# Replacements in a minibinder against Vampirovibrio 6-carboxy-5,6,7,8-tetrahydropterin synthase

Target sequence: MIKTDIMFEVMVEKHFASAHHLLNYKGKCENPHGHNYVVQVWAKGETLDKANIAYDFSNLKDALKVVVDDLDHCDLNEHRDFKGESPSAEFIARYIYQQIKPDVPGLFKTVVYETPTQCAVYYE

Starting binder sequence: GRLANLSPAERQAFSERLAPVLRPALAPLAERLGEEGRREVNTQAFLVRARRFIQRNPDEGVNYDDPEQVADFLEEHYEEIARQ

Predicted complex (target, then binder):
Amino acid sequence: MIKTDIMFEVMVEKHFASAHHLLNYKGKCENPHGHNYVVQVWAKGETLDKANIAYDFSNLKDALKVVVDDLDHCDLNEHRDFKGESPSAEFIARYIYQQIKPDVPGLFKTVVYETPTQCAVYYE
Amino acid sequence: GRLANLSPAERQAFSERLAPVLRPALAPLAERLGEEGRREVNTQAFLVRARRFIQRNPDEGVNYDDPEQVADFLEEHYEEIARQ
């Protein structure tokens, strides 16, 4: 009998703000336009260790922090990895996934909320 | 060089090939660092930062399939990687 193994999913969440500004006319500063992104990364495991942990939240959170901190308070249009690309929620979700996945084999999706009610999801 | 001009897909593939080499490279690197450095290189964060650093700053003279050469490269750039 093939056991349909129990899969555990874990999620960690971080937010970042990107800022940009419009230059409407000479000689004046203007309010920054930015997005407060919420990023979730989801990992899975099939078994629990002796502490009943399927996937270490700290390791997942640490990996996400490295990538998110690089985006935080940054003009994404000028970011080295976004040059020539529109920084859509979809592009950001794929980017974060790809930057983490090689070091986090259990990672299976990334969710990026551009607003509280709108998100893009990347999975492979 | 060739590593500096990879397409996005090629760059991701290079990054994925680096991942299994980095863990073996961390042991020789850790031997060369003080206690704080040894703790730092054993974190998930350092692993992610090191892989991203190589992806962004490849050195054409390094054989990235050789953990000892990767360890030498990471040691040379340790302070920059640890501060990212």

All structures and outcomes here came from a model's predictions, and none was measured in an experiment.

## Glutamine 44 to methionine

This replacement in helix 3 made the design more likely to bind, by the model, and was carried forward. The binder's Gln44 had rested against target Asn59 and hydrogen-bonded to the backbone of Asp103. Met44 gave up that bond but touched target Asn59, Asp62, Ala63 and Val104. A flexible, nonpolar chain probably filled this partly hydrophobic patch better.

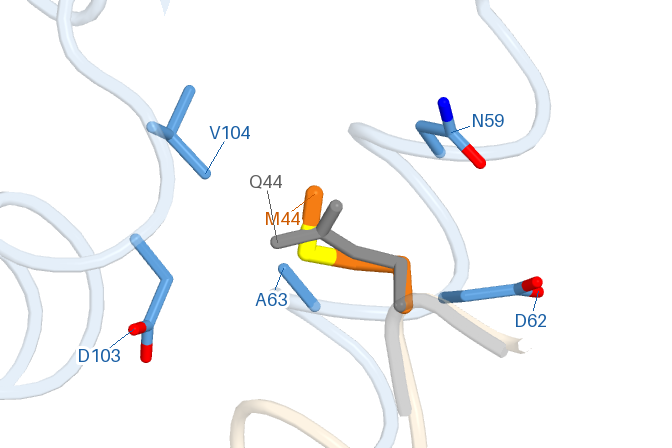
Glutamine 44 to methionine, with the old side chain gray, the new one orange, and target Asn59, Asp62, Ala63, Asp103 and Val104 blue. The close-ups each come from a single predicted structure, whose polar contacts are dashed; some don't hold up in repeat predictions, and the text doesn't count them.

## Arginine 49 to tyrosine

With tyrosine here, the model judged binding far less likely than for the best design so far, so Arg49 stayed. Both side chains lay against target Val66, leaving the drop unexplained by contacts. Arginine's charge or flexibility may have mattered.

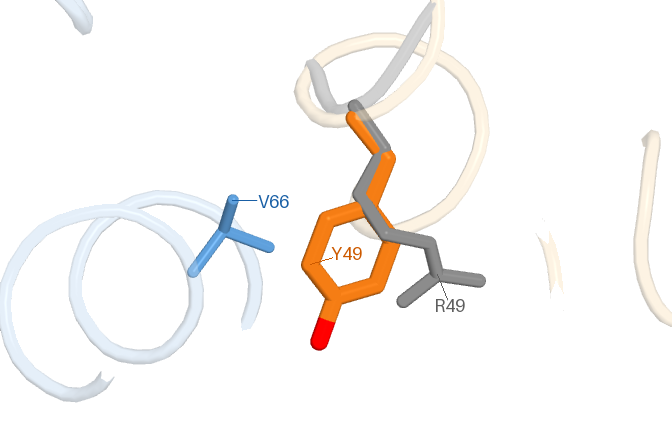
Arginine 49 to tyrosine, beside target Val66.

## Methionine 44 to leucine and arginine 51 to isoleucine

This variant was far less likely to bind, by the model, and was dropped. It could not be placed reliably on the target. The binder's Arg51 had formed a salt bridge with target Asp103, touched Pro102 and hydrogen-bonded to the backbone of Gln99. Isoleucine can make neither polar interaction, though losing Met44 could also have contributed.

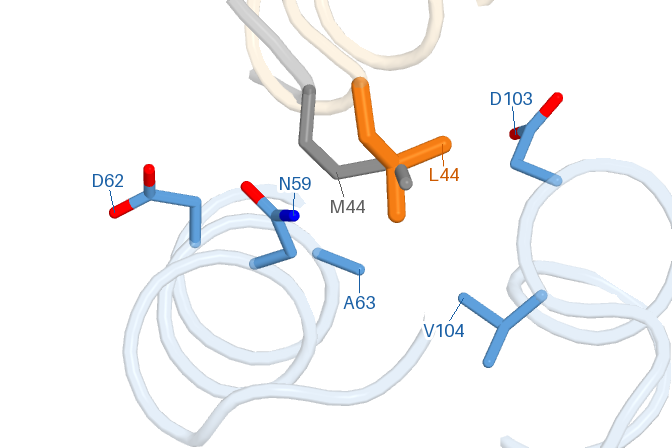
Methionine 44 to leucine, with target Asn59, Asp62, Ala63 and Val104.

## Leucine 47 to methionine and arginine 49 to lysine

The pair left the predicted chance of binding about the same and was not kept. The binder's Met47 still met target Asp103, and Lys49 still met target Val66. Elsewhere, one hydrogen bond involving backbone appeared and another vanished. Tolerance of lysine fitted the idea that position 49 suited a flexible, positive side chain.

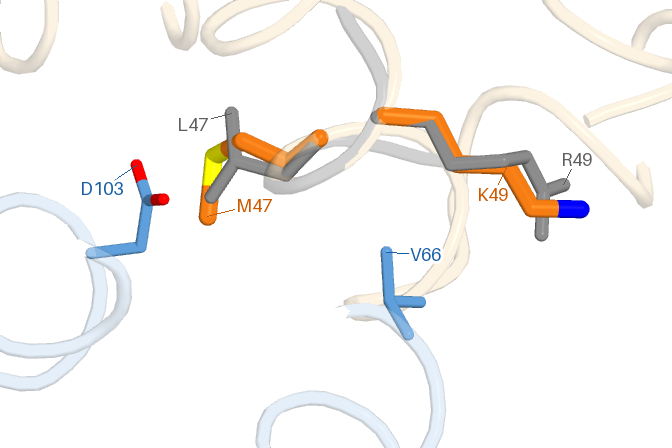
Leucine 47 to methionine and arginine 49 to lysine, with target Val66 and Asp103.

## Proline 8 to aspartate, glutamine 12 to tyrosine and asparagine 42 to aspartate

Together these made binding more likely, by the model, and all three entered the best design so far. In binder helix 1, Gln12 had leaned on target Gln98. Tyr12 kept that contact, extended to Lys101 and Pro102, and hydrogen-bonded to Glu124.

The binder's Asp8 formed a salt bridge with target Lys83, where proline had made no lasting contact. Binder Leu6 gained a backbone hydrogen bond to that lysine, and binder Ser15 reached target Pro102. Position 42 stayed off the interface. The ring's broader coverage was a plausible benefit, but this variant could not separate the replacements.

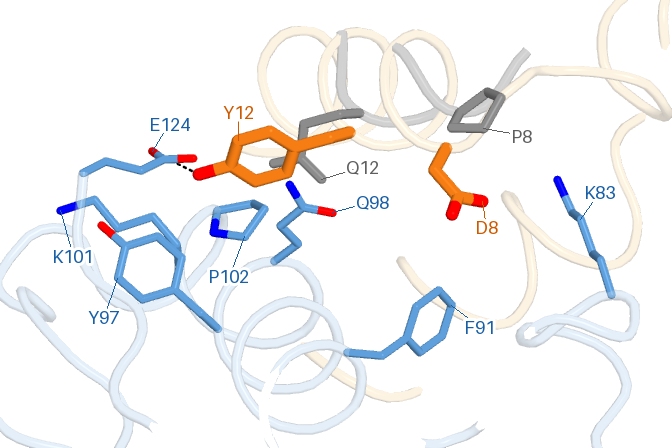
Glutamine 12 to tyrosine and proline 8 to aspartate, with target Lys83, Gln98, Lys101, Pro102 and Glu124.

## Arginine 11 to glutamate

The model rated this charge reversal less likely to bind, and it was set aside. It turned a like-charge pairing with target Lys83 into a salt bridge, but the binder lost the hydrogen bonds from Leu6 to target Lys83 and from Tyr12 to target Glu124. Those losses may have outweighed the new attraction.

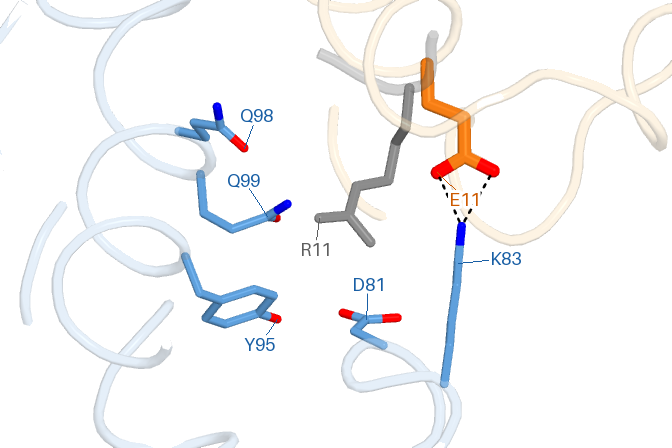
Arginine 11 to glutamate, with target Asp81, Lys83, Tyr95, Gln98 and Gln99.

## Arginine 11 to glutamate, methionine 44 to threonine and leucine 47 to tyrosine

Binding became far less likely in the model, and none of the three was kept. The binder's short Thr44 only grazed the patch methionine had covered, although neighboring Ala45 gained contact with target Asp62. Tyr47 touched target Asp103 as leucine had, and Glu11 again paired with target Lys83. Poorer packing at position 44 probably added to the cost already seen for Glu11.

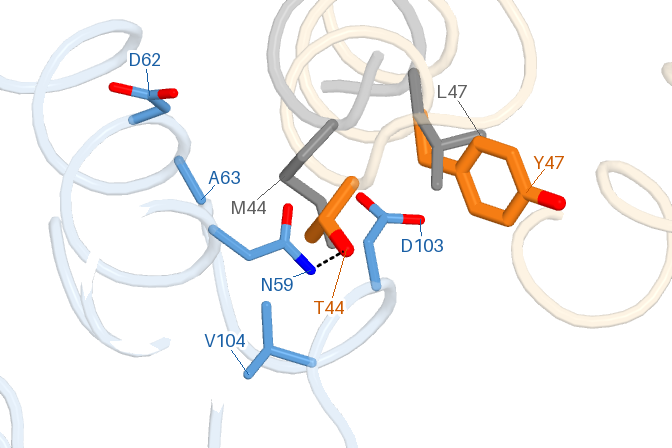
Methionine 44 to threonine and leucine 47 to tyrosine, with target Asn59, Ala63, Asp103 and Val104.

## Tyrosine 12 to glutamine, valine 41 to alanine and glutamine 55 to arginine

By the model, this combination was less likely to bind, so it was discarded. The binder's Gln12 touched target Gln98 and bonded to its backbone but missed Lys101, Pro102 and Glu124. Arg55 gained a salt bridge with target Asp81, while position 41 had no lasting contact either way. The new bridge apparently could not offset the losses, which included helix 1 packing.

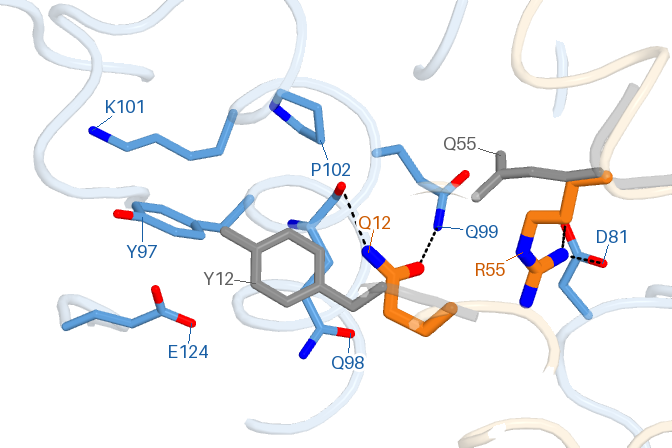
Tyrosine 12 to glutamine and glutamine 55 to arginine, with target Asp81, Gln98, Lys101, Pro102 and Glu124.

## Arginine 49 to tryptophan

Tryptophan left the design far less likely to bind, by the model, and Arg49 again stayed. Contact with target Val66 persisted, but the binder's Leu6 and Tyr12 lost their hydrogen bonds to the target. Two aromatics had now fared badly where lysine was tolerated, suggesting a preference for charge or flexibility over bulk.

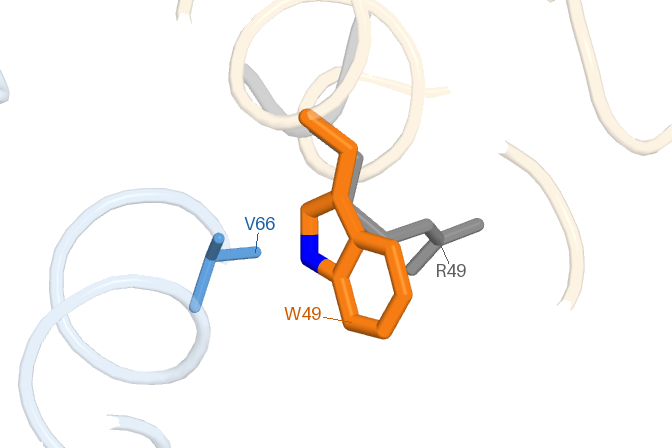
Arginine 49 to tryptophan, beside target Val66.

## Aspartate 8 to tryptophan and leucine 47 to tyrosine

The model found this pair far less likely to bind, and neither was retained. The binder's Trp8 exchanged the salt bridge with target Lys83 for contacts with Asp81, Tyr95 and Gln99 and a hydrogen bond to Gln98. Tyr47 still met target Asp103, while binder Tyr12 lost target Lys101. Tryptophan may have displaced helix 1, but Tyr47 had now appeared in two poor variants and was also suspect.

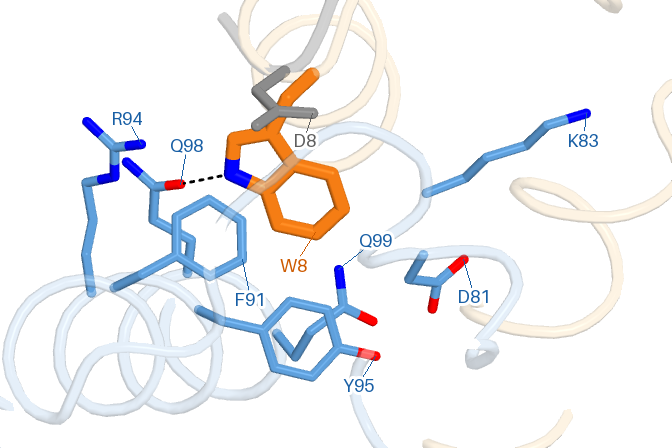
Aspartate 8 to tryptophan, with target Asp81, Lys83, Tyr95, Gln98 and Gln99.

## Arginine 52 to glutamate and asparagine 57 to glutamate

With both glutamates, predicted binding was far less likely, and the variant was dropped. No dependable arrangement of the complex emerged. The binder's Arg52 had paired with target Asp70, hydrogen-bonded to Tyr95 and Gln99, and touched Val67, whereas loop residue Asn57 had only brushed target Arg80. Putting negative charge opposite Asp70 was the likelier problem.

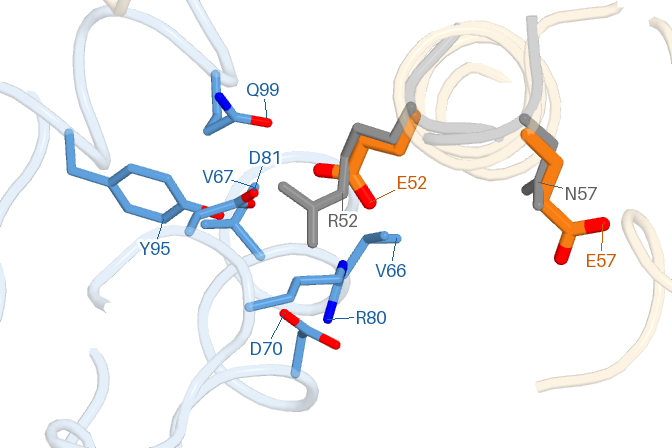
Arginine 52 to glutamate and asparagine 57 to glutamate, with target Val67, Asp70, Arg80, Tyr95 and Gln99.

## Leucine 47 to phenylalanine, arginine 52 to leucine and glutamine 55 to arginine

These replacements made the design far less likely to bind, by the model, and were rejected. The binder's Leu52 touched target Gln99 but made none of arginine's polar bonds. Phe47 stayed against target Asp103, and Arg55 again paired with target Asp81. A nearby salt bridge seemed no substitute for the Arg52 network, though the aromatic at 47 may also have hurt.

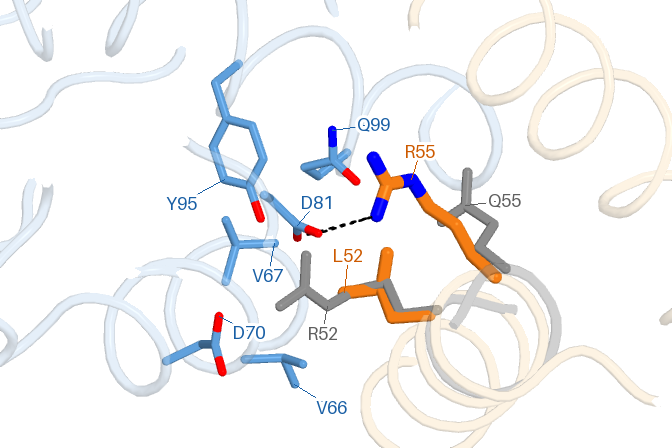
Arginine 52 to leucine and glutamine 55 to arginine, with target Asp70, Asp81, Tyr95 and Gln99.

## Aspartate 8 to glutamate

With the longer acid, the design was about as likely to bind, by the model, so Asp8 remained. The binder's Glu8 moved the salt bridge from target Lys83 to Arg94 and touched Phe91 and Gln98, while binder Tyr12 lost its hydrogen bond to target Glu124. The gains and losses may have cancelled.

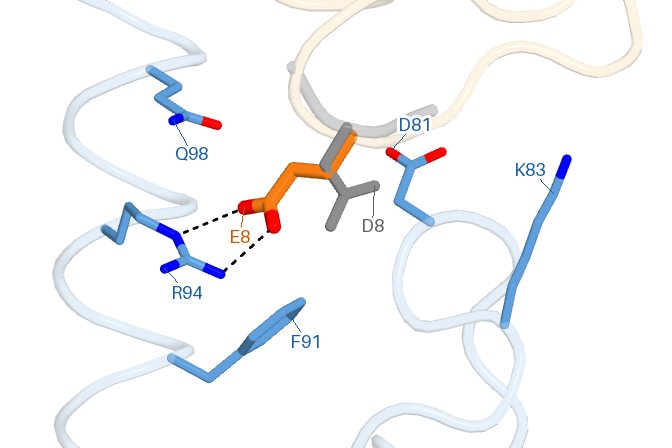
Aspartate 8 to glutamate, with target Lys83, Phe91, Arg94 and Gln98.

## Arginine 11 to lysine and glutamine 55 to valine

This variant was more likely to bind, by the model, and became the best design so far. Neither new side chain held a lasting target contact, whereas Arg11 had sat near target Lys83 and Gln55 had skimmed target Gln99. Binder Tyr12 gained packing against target Glu124, although Leu6 lost its hydrogen bond and Asp8 approached the target's negative Glu85. Relief of repulsion at Lys83 may have helped, but the contacts gave no clear explanation.

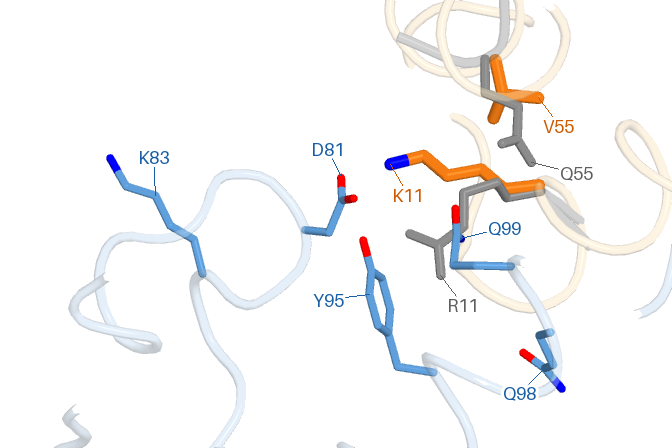
Arginine 11 to lysine and glutamine 55 to valine, with target Asp81, Lys83 and Gln99.

## Alanine 45 to isoleucine

Isoleucine left the modelled likelihood of binding essentially unchanged and was not adopted. It settled against target Asp62 and Val66, which the binder's Ala45 had scarcely reached. Extra contact here brought no evident benefit.

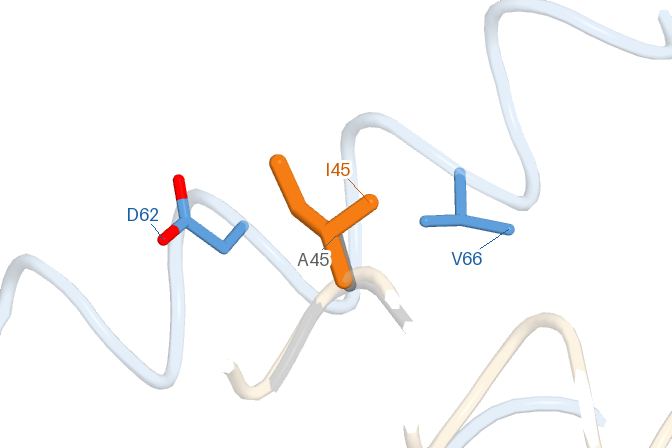
Alanine 45 to isoleucine, with target Asp62 and Val66.

## Tyrosine 12 to aspartate, arginine 49 to leucine and arginine 56 to tyrosine

The model scored this trio as far less likely to bind, and it was abandoned. Its placement was too uncertain to assign contacts. The binder's Arg56 had formed salt bridges with target Asp70 and Asp81 and a backbone hydrogen bond with Arg80. Removing two positive charges from a helix facing acidic residues probably hurt, as might losing the Tyr12 ring.

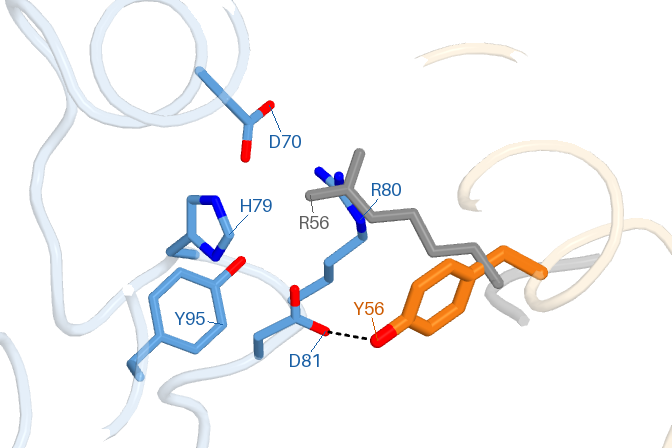
Arginine 56 to tyrosine, with target Asp70, Arg80 and Asp81.

## Aspartate 8 to glutamate, tyrosine 12 to glutamine and aspartate 42 to asparagine

Binding was less likely with these replacements, by the model, and they were not kept. The binder's Gln12 reached only target Gln98, Ser15 lost target Pro102, and neither Glu8 nor Asn42 made a lasting contact. Since Glu8 alone had earlier been neutral, losing the tyrosine was the most plausible cause.

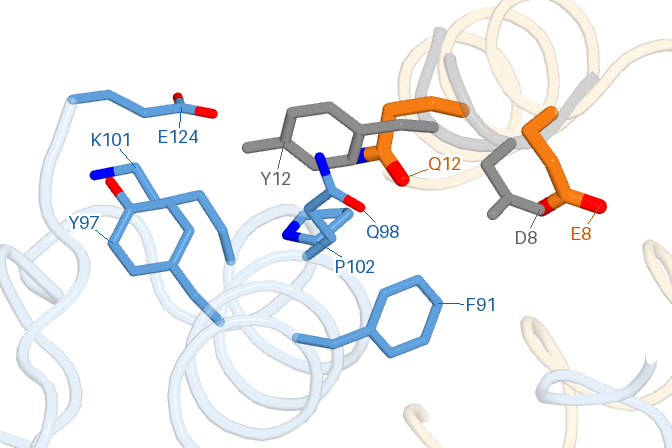
Tyrosine 12 to glutamine and aspartate 8 to glutamate, with target Gln98, Lys101, Pro102 and Glu124.

## The final design and what the predictions favored

Overall best sequence: GRLANLSDAEKYAFSERLAPVLRPALAPLAERLGEEGRREVDTMAFLVRARRFIVRNPDEGVNYDDPEQVADFLEEHYEEIARQ

This design carried Asp8, Lys11, Tyr12, Asp42, Met44 and Val55. By the model, it was far more likely to bind than the start, and its interface was predicted with confidence.

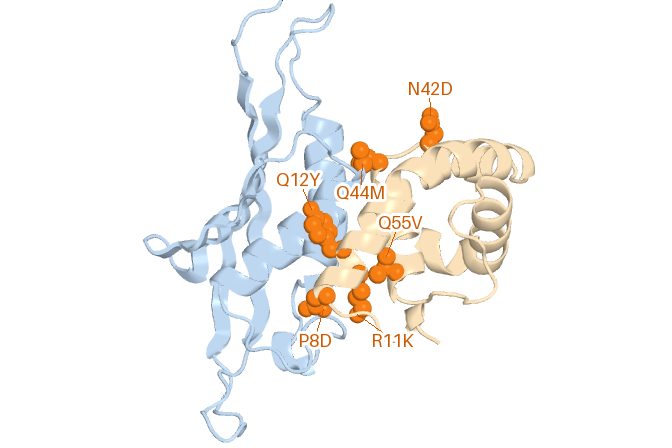
The whole final complex, with the target pale blue, the binder pale orange, and side chains that differ from the start as orange spheres.

The predictions favored a positively charged helix 3, with binder Arg51 facing target Asp103, Arg52 facing target Asp70, Tyr95 and Gln99, and Arg56 facing target Asp70 and Asp81. They also favored a long nonpolar methionine at binder position 44 and arginine or lysine at 49. Leucine or methionine suited 47, and binder Val48, never varied, sat against target Ala63, Val66 and Asp103. On helix 1, the preferred designs had Tyr12 spanning target Gln98, Lys101, Pro102 and Glu124, and either acid was tolerated at position 8.

The clearest things to avoid were aromatics at binder position 49 and glutamate at 11. Combined replacements also argued, less directly, against leucine or threonine at 44, aromatics at 8 or 47, and removing Tyr12, Arg51, Arg52 or Arg56. Simply adding a salt bridge or more packing did not reliably improve predicted binding.